# Design review: an antibody Fv against Cryptochrome DASH

The target was the photolyase/cryptochrome alpha/beta domain of *Xenopus laevis* Cryptochrome DASH.

Target sequence: RVIICLLRNDLRLHDNEVLHWAHRNADQIVPLYCFDPRHYVGTHYFNFPKTGPHRLKFLLESVRDLRITLKKKGSNLLLRRGKPEEVIEDLVKQLGNVSAVTLHEEATKEETDVESAVKQACTRLGIKYQTFWGSTL

Starting Fv, numbered sequentially along each chain: VH: EVTLKESGPALVKPTQTLTLTCTFSGFSSSTLSMSGGWIRQPPGKALEWLANIRPNDEKVYNPSLKNRLTISKDTSKNQVVLTMTNMDPVDTATYYCARPDSGSGTVWGQGTMVTVSS VL: DIQMTQSPSSLSASVGDRVTITCLASEDDLVIIAWYQQKPGKAPKLLIYADSKRASGVPSRFSGSGSGTDYTLTISSLQPEDFATYYCQQSYDGKWTFGGGTKVEIK

Co-folded model of the target and the binder:
Amino acid sequence: RVIICLLRNDLRLHDNEVLHWAHRNADQIVPLYCFDPRHYVGTHYFNFPKTGPHRLKFLLESVRDLRITLKKKGSNLLLRRGKPEEVIEDLVKQLGNVSAVTLHEEATKEETDVESAVKQACTRLGIKYQTFWGSTL
Amino acid sequence: EVTLKESGPALVKPTQTLTLTCTFSGFSSSTLSMSGGWIRQPPGKALEWLANIRPNDEKVYNPSLKNRLTISKDTSKNQVVLTMTNMDPVDTATYYCARPDSGSGTVWGQGTMVTVSS
Amino acid sequence: DIQMTQSPSSLSASVGDRVTITCLASEDDLVIIAWYQQKPGKAPKLLIYADSKRASGVPSRFSGSGSGTDYTLTISSLQPEDFATYYCQQSYDGKWTFGGGTKVEIK
């Protein structure tokens, strides 16, 4: 059983519900980070970039650090550029035995639109879609 | 600290529609994702889930009751509302609201007893 | 649609006993399990979420385990305040199902 873990704002190993649940429920997990071009469009062409150079550097360092940590534990972090729903569909077809996609839900419209698209892709592919809501406490 | 409180009628006649309101206190809805859920418990019986509403406004219902239930939220009032149509004496129960998070009810209201009788 | 079979429906135990409560899912559908404690006249209180994580303020004697179809709540050394009814609850895609409950009584 293979579970894809879509990581977005939860780029950490410690206390990551998505990774911990997937690890308990799969023989193999595929941690995935997508550099989604939609996150960058509005910030570079309006007065204040949403992803500034320091924030982008921090993101890239966080991704690299998580990948190194996962490799030490016998796993990896798969990096892709593109829309998560399209990347996941391609990946499921390539792997051939994916049981589920899991992710941490987010509150913004952009991120909930991604969640809906991923859920629709999972339905088309006949695989399970399991999410964790963010702690509000 | 987030707290929940149920409000609504204590007595409903058969065939009437029940409306229950869950009011959230102790946070700003503009800074926290608002979700809600409803669970009932007939006297001396097990818990029965009724409905959840997710932060993205997706609504999910107990399949055995879904044609009788409507859940909604009003983030400006910090409220989650449940309506249940065509009430019957077997629907007599304590009704709880709860906040769903990571597949569980992390905060619960105290419950409100609803009796359905003539 | 997943059914949850909780067993036993009741048990009697003494302070200090190890207590085990089981929930069986009708299918291995990658559900998330929570466990609740309920005392008479009170709302349920979350004990365990995400199959095995203790909620804030829950003593370490409570533990959850399991995967697939078989899930267990264990109380390693029963205390006087633990006499209550316990419920498991599965979650998939925002839909919940509760088990029938287990009443833990003092022997």

All structures and binding outcomes described here were predicted by computation, and none was measured.

## Heavy-chain P100V+D101V

In heavy-chain CDR3, Pro100 rested against target Trp133, while Asp101 only grazed target Trp133, Gly134 and Ser135. Benchmarked against the starting design, P100V+D101V ranked about equally for predicted binding and was not kept. Val100 made no lasting contact, whereas Val101 lay against target Trp133 and Leu137. One nonpolar contact may simply have replaced another.

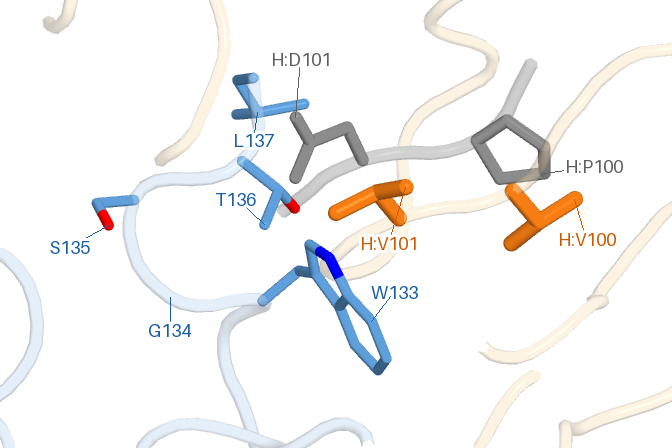
Heavy-chain P100V+D101V beside target Trp133 through Leu137, with old side chains gray, new ones orange and target residues blue. Throughout, dashed lines are the polar contacts of just the one model drawn; the text goes by what most predictions agree on, which may be fewer bonds.

## Heavy-chain D101A

D101A shortened the same loosely engaged heavy-chain aspartate and left Pro100 alone. With it in place, the target was predicted to be engaged better, and this mutant became the incumbent, the design on which further mutations were made. Ala101 only brushed target Trp133 and Gly134, so the benefit probably came from removing a charge that had no partner on this uncharged stretch.

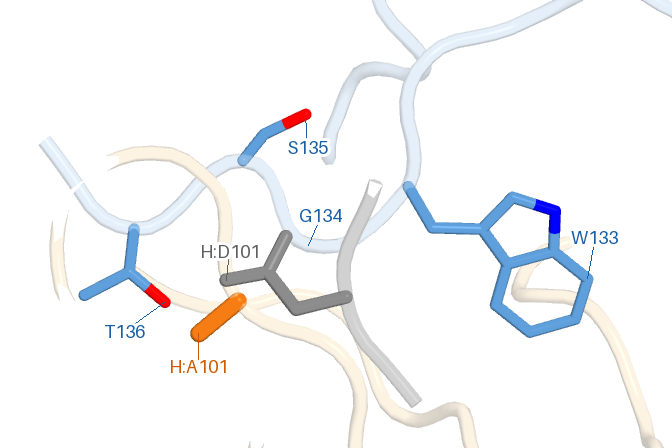
Heavy-chain D101A near target Trp133, Gly134, Ser135 and Thr136.

## Light-chain L30S+A50I+Y92D

Light-chain Leu30 nestled among target Arg1, Trp21, Asn25, Ser99 and Lys128. The backbone of light-chain Ala50 hydrogen-bonded to target Arg24, and light-chain Tyr92 leaned on target Lys128. In the model, L30S+A50I+Y92D left the interface about as strong, and the incumbent stayed.

The pose shifted. Ser30 hydrogen-bonded to target Arg1, Ile50 met target Glu17, His20, Trp21 and Phe132, and Asp92 paired with target Lys128. Light-chain Asp28 and Asp29 lost their salt bridges, plausibly cancelling these gains.

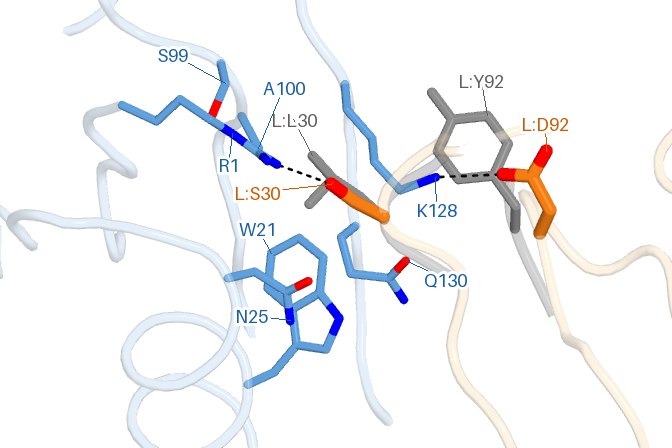
Light-chain L30S+Y92D with target residues including Arg1, Trp21 and Lys128.

## Heavy-chain R54N with light-chain K53W+Y92Q

Heavy-chain Arg54 formed a salt bridge with target Glu105, hydrogen-bonded to target Thr131 and touched target Trp133. Light-chain Lys53 paired with target Asp15, and Tyr92 lay against target Lys128. R54N+K53W+Y92Q was predicted to leave the Fv binding far less tightly and was dropped. No reliable pose emerged. Removing two positive partners of target acids is a plausible cause, though no mutation was isolated.

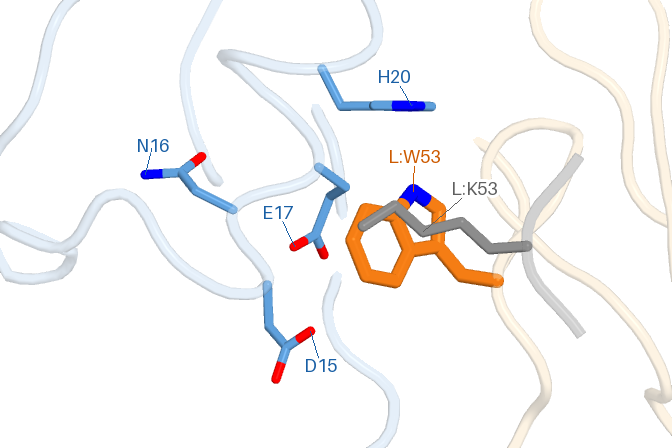
Light-chain K53W near target Asp15, Asn16, Glu17 and His20.

## Heavy-chain A101H with light-chain Y92Q

Heavy-chain Ala101 skimmed target Trp133 and Gly134, while light-chain Tyr92 still contacted target Lys128. The A101H+Y92Q mutant was predicted to gain affinity and became the incumbent.

His101 reached target Leu137, and Gln92 made only glancing contact with target Lys128 and Gln130. Elsewhere, heavy-chain Ser33 gained a hydrogen bond to the backbone of target Ala107, and light-chain Ala50 met target Phe132. Either the histidine's reach or a better seating without the tyrosine ring could have helped.

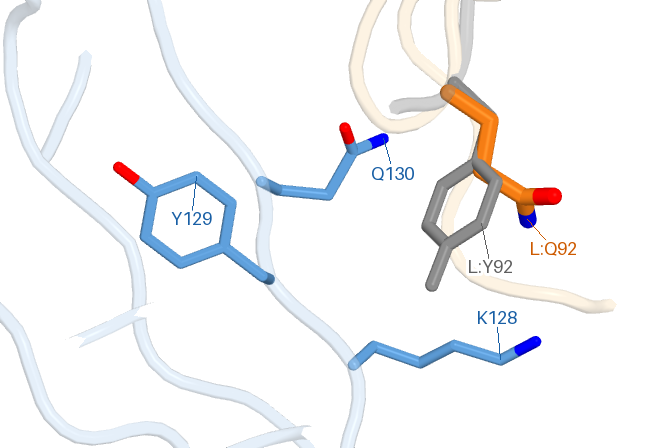
Light-chain Y92Q beside target Lys128, Tyr129 and Gln130.

## Light-chain V31L+S91R

Light-chain Val31 and Ser91 hydrogen-bonded through their backbones to target Trp21 and Gln130, respectively. Against the incumbent, V31L+S91R ranked lower for predicted binding and was set aside.

Arg91 reached target Glu105 and Trp133, but the pose moved, both backbone bonds disappeared, and heavy-chain Arg54 traded its salt bridge with target Glu105 for one with Glu115. The new arginine may have competed for an acid that already had a partner.

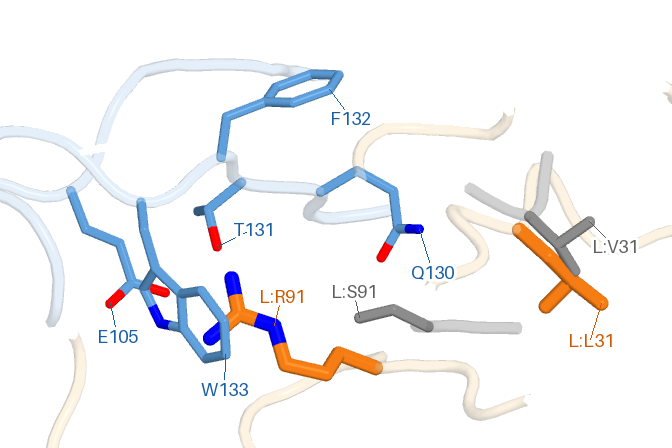
Light-chain V31L+S91R with target Glu105 and Gln130 through Trp133.

## Heavy-chain S33R with light-chain V31L

Heavy-chain Ser33, in CDR1, hydrogen-bonded to the backbone of target Ala107, and light-chain Val31 had its backbone bond to target Trp21. With S33R+V31L in place, modelled engagement was worse, so the incumbent remained.

Arg33 formed a salt bridge with target Asp113 and a hydrogen bond with target Thr112, but approached the like charge of target Lys109. Leu31 kept its backbone bond, while light-chain Ser91 and Asp93 lost theirs to target Gln130. Those losses or the repulsion may have outweighed the additions.

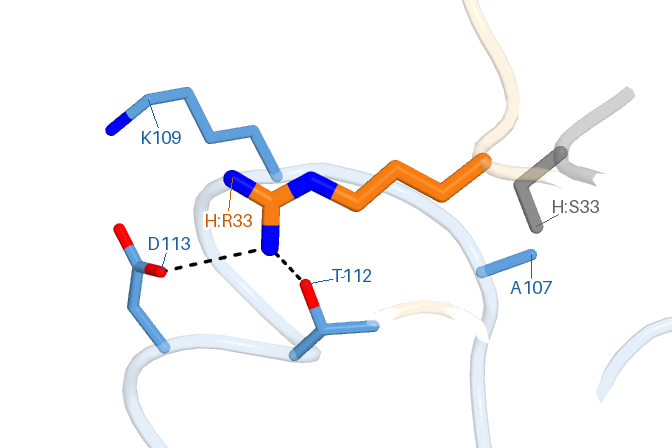
Heavy-chain S33R facing target Ala107, Lys109, Thr112 and Asp113.

## Light-chain L30W

L30W enlarged light-chain Leu30, which sat among target Arg1, Trp21, Asn25 and Lys128 with its backbone bonded to target Gln130. The model indicated a much weaker interface, and the mutant was discarded. The Fv could not be placed with confidence, possibly because an indole was too bulky for the space that leucine occupied.

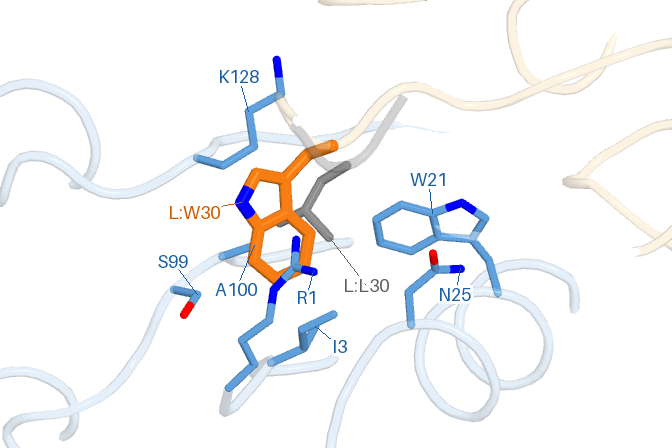
Light-chain L30W amid target residues including Arg1, Ile3, Trp21, Asn25 and Lys128.

## Heavy-chain S33R

S33R alone replaced the heavy-chain serine that bonded to the backbone of target Ala107. It was predicted to leave the Fv binding about as tightly and was not adopted.

Arg33 again engaged target Thr112 and Asp113, but heavy-chain Arg54 lost its salt bridge and light-chain Val31 and Ala50 lost backbone bonds, which may have evened things out. The comparison suggested that light-chain V31L had been the liability in S33R+V31L.

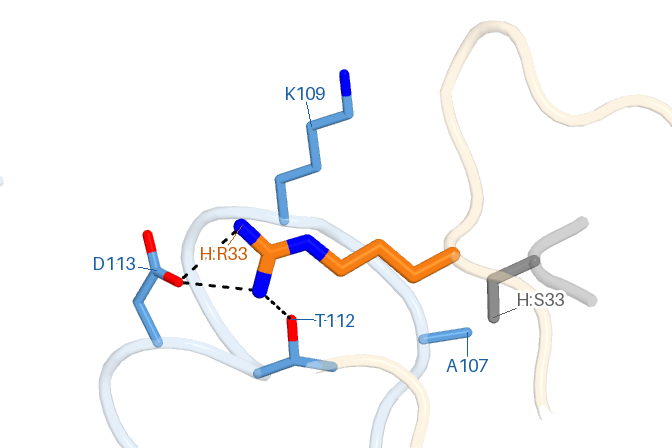
Heavy-chain S33R beside target Ala107, Lys109, Thr112 and Asp113.

## Heavy-chain S33R+V60Y+H101A

On the heavy chain, Ser33 bonded to target Ala107, Val60 in CDR2 had no persistent target contact, and His101 rested on target Leu137. The S33R+V60Y+H101A mutant gained predicted affinity and became the incumbent.

Arg33 bonded to target Thr112 and Asp113, and Tyr60 was long enough to hydrogen-bond to target Lys119. This time heavy-chain Arg54 kept its salt bridge and gained a hydrogen bond to target Thr131. Since S33R alone had been neutral, the gain appeared to need one or both companions, perhaps because the target helix was now held at separate points.

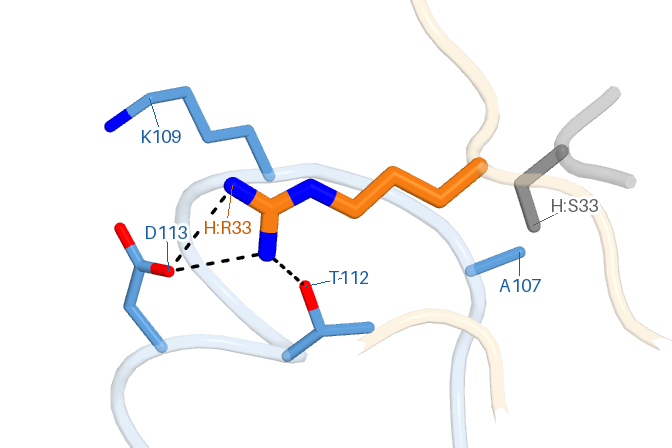
Heavy-chain S33R with target Ala107, Lys109, Thr112 and Asp113.

## Heavy-chain R33K

R33K preserved the charge of heavy-chain Arg33, which contacted target Ala107, Lys109, Thr112 and Asp113. Compared with the incumbent, it ranked far lower for predicted binding and was rejected.

Lys33 reproduced nearly the same contacts, salt bridge included, so these did not explain the large drop. Across the interface, light-chain Leu30 lost touch with target Arg1 and Ser99, hinting that the Fv sat differently.

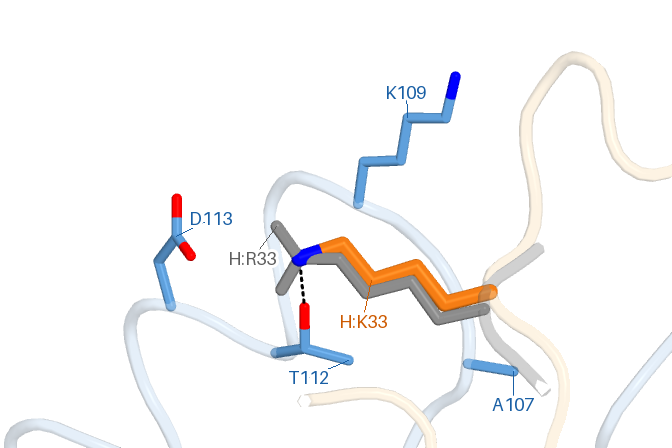
Heavy-chain R33K near target Ala107, Lys109, Thr112 and Asp113.

## Heavy-chain E58W+P100Q

Heavy-chain Glu58 formed a salt bridge with target Lys119, and heavy-chain Pro100 lay on target Trp133. With E58W+P100Q in place, the target was engaged less well in the model, and neither mutation was kept.

Trp58 spread over target Ser116, Lys119 and Gln120, while Gln100 maintained contact with target Trp133. An aromatic ring on this polar helix face was probably a poor exchange for a charge pair, although P100Q could also have contributed.

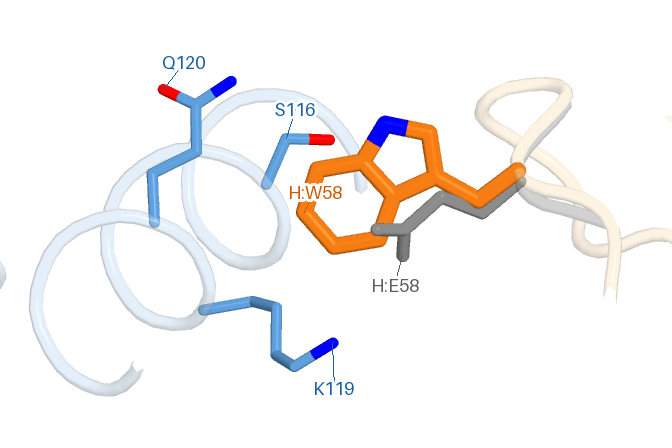
Heavy-chain E58W beside target Ser116, Lys119 and Gln120.

## Light-chain I32T+Q92Y

Light-chain Ile32 fitted against target Trp21, Gln130 and Phe132, whereas light-chain Gln92 hardly reached target Lys128 and Gln130. According to the model, I32T+Q92Y greatly weakened the interface, and the incumbent stood.

Tyr92 regained its contact with target Lys128, but Thr32 no longer touched target Trp21. A smaller, more polar side chain likely suited this aromatic patch poorly. The mutant also undid part of an earlier improvement, so the cost could not be assigned to I32T alone.

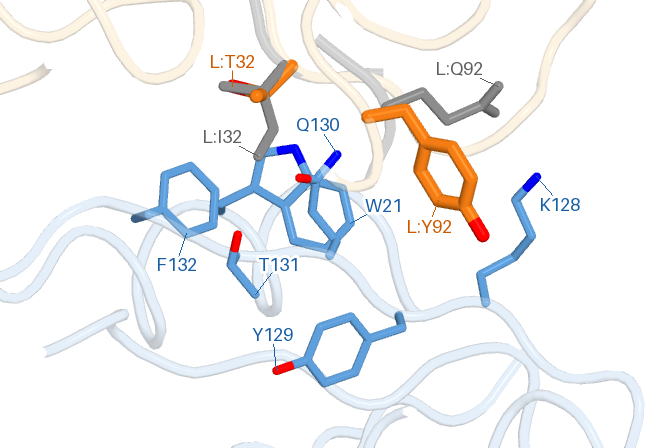
Light-chain I32T+Q92Y with target Trp21 and Lys128 through Phe132.

## Heavy-chain P100W

P100W put a large aromatic where heavy-chain Pro100 met target Trp133. The Fv was predicted to bind about as tightly, and proline was retained. Trp100 kept that contact and added a backbone hydrogen bond to the same residue, which heavy-chain Ser102 also engaged. The position seemed to have room for bulk without rewarding it.

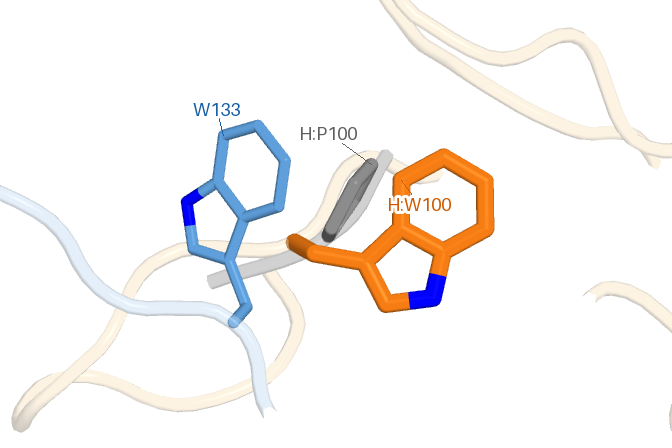
Heavy-chain P100W beside target Trp133.

## Heavy-chain L32S with light-chain L30W+Q92E

Heavy-chain Leu32 touched target Ala107 and Leu137. Light-chain Leu30 occupied its niche by target Trp21, and light-chain Gln92 grazed target Lys128 and Gln130. The L32S+L30W+Q92E mutant was predicted to lose a great deal of affinity and was abandoned. It gave no dependable pose. L30W had done the same alone and may have sufficed here, so little could be learned about its companions.

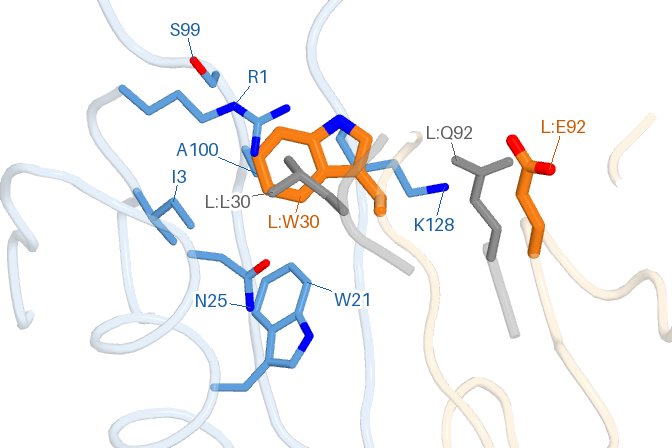
Light-chain L30W+Q92E with target residues including Arg1, Trp21, Asn25 and Lys128.

## Heavy-chain A101V

A101V added a branched side chain at heavy-chain Ala101, which only brushed target Trp133. Benchmarked against the incumbent, it probably ranked lower for predicted binding and was not carried forward. Val101 merely skimmed target Trp133 and Ser135, and light-chain Lys53 lost its salt bridge with target Asp15. The local contacts offered no clear explanation.

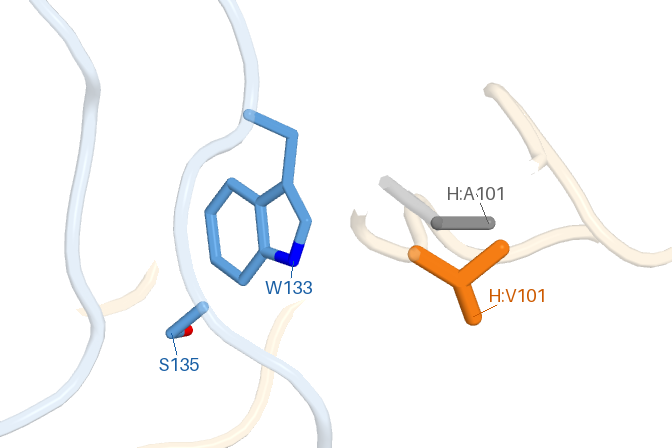
Heavy-chain A101V near target Trp133 and Ser135.

## Heavy-chain R33S

R33S restored the original serine where heavy-chain Arg33 reached target Ala107, Lys109, Thr112 and Asp113. With it in place, predicted engagement was far worse, and arginine stayed.

Ser33 contacted only target Ala107, giving up the helix. An exchange that had been neutral earlier now mattered greatly, suggesting that the arginine's value depended on heavy-chain Tyr60, Ala101 or both.

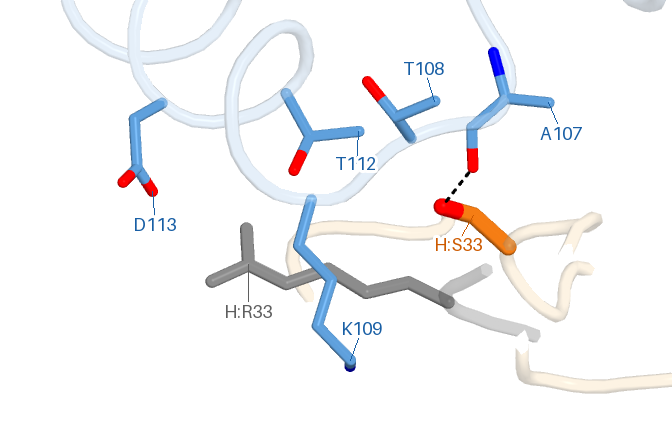
Heavy-chain R33S with target Ala107, Thr108, Lys109, Thr112 and Asp113.

## Heavy-chain R33N+E58W with light-chain I32F

Heavy-chain Arg33 and Glu58 formed salt bridges with target Asp113 and Lys119, respectively, and light-chain Ile32 lay against target Trp21, Gln130 and Phe132. The model showed R33N+E58W+I32F weakening the interface severely, and the mutant was dropped.

Asn33 scarcely reached target Ala107. Trp58 covered target Glu115, Ser116, Lys119 and Tyr129, while Phe32 added target Thr131 to the isoleucine's contacts. Broader aromatic contact apparently could not replace both salt bridges, though the individual effects were not separated.

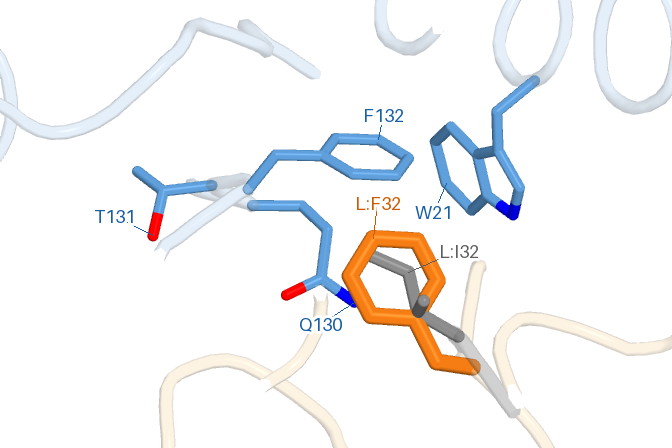
Light-chain I32F beside target Trp21, Gln130, Thr131 and Phe132.

## Heavy-chain S33R+V60Y+D101A with light-chain Y92Q

The best design carried heavy-chain S33R+V60Y+D101A and light-chain Y92Q. It ranked far above the starting Fv for predicted binding, and its interface was modelled with moderate confidence.

Final sequence: VH: EVTLKESGPALVKPTQTLTLTCTFSGFSSSTLRMSGGWIRQPPGKALEWLANIRPNDEKYYNPSLKNRLTISKDTSKNQVVLTMTNMDPVDTATYYCARPASGSGTVWGQGTMVTVSS VL: DIQMTQSPSSLSASVGDRVTITCLASEDDLVIIAWYQQKPGKAPKLLIYADSKRASGVPSRFSGSGSGTDYTLTISSLQPEDFATYYCQQSQDGKWTFGGGTKVEIK

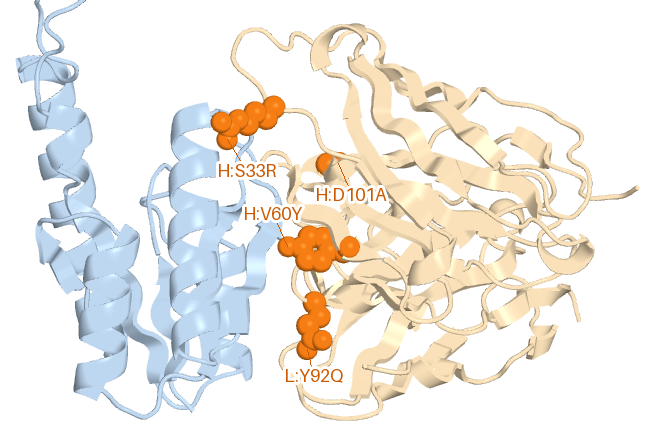
The final complex, with the target pale blue, the binder pale orange and side chains that differ from the start as orange spheres.

## What the predictions favored

Along the target helix, the predictions favored long side chains with polar partners: heavy-chain Arg33 for target Thr112 and Asp113, and heavy-chain Glu58 and Tyr60 for target Lys119. In that combination, neither lysine nor serine could replace the arginine. Nearby, heavy-chain Arg54 held target Glu105 and Thr131, though it was never mutated alone.

Around target Trp21 and Phe132, they favored medium-sized aliphatic residues, namely light-chain Leu30 and Ile32, with Val31 left unchanged between them. Light-chain charges completed the interface: Asp28, Asp29, Asp51 and Asp93 paired with target Arg1, Lys128, Arg24 and Lys119, respectively, and Lys53 paired with target Asp15 and Glu17. These pairs were not tested individually. Beside target Trp133, heavy-chain position 101 did better with alanine than aspartate, while position 100 tolerated bulk.

The predictions argued against tryptophan at light-chain position 30. Less directly, because the evidence came from combined mutations, they also disfavored a small polar residue at light-chain position 32, a second arginine competing for target Glu105, and trading established salt bridges for aromatic contact.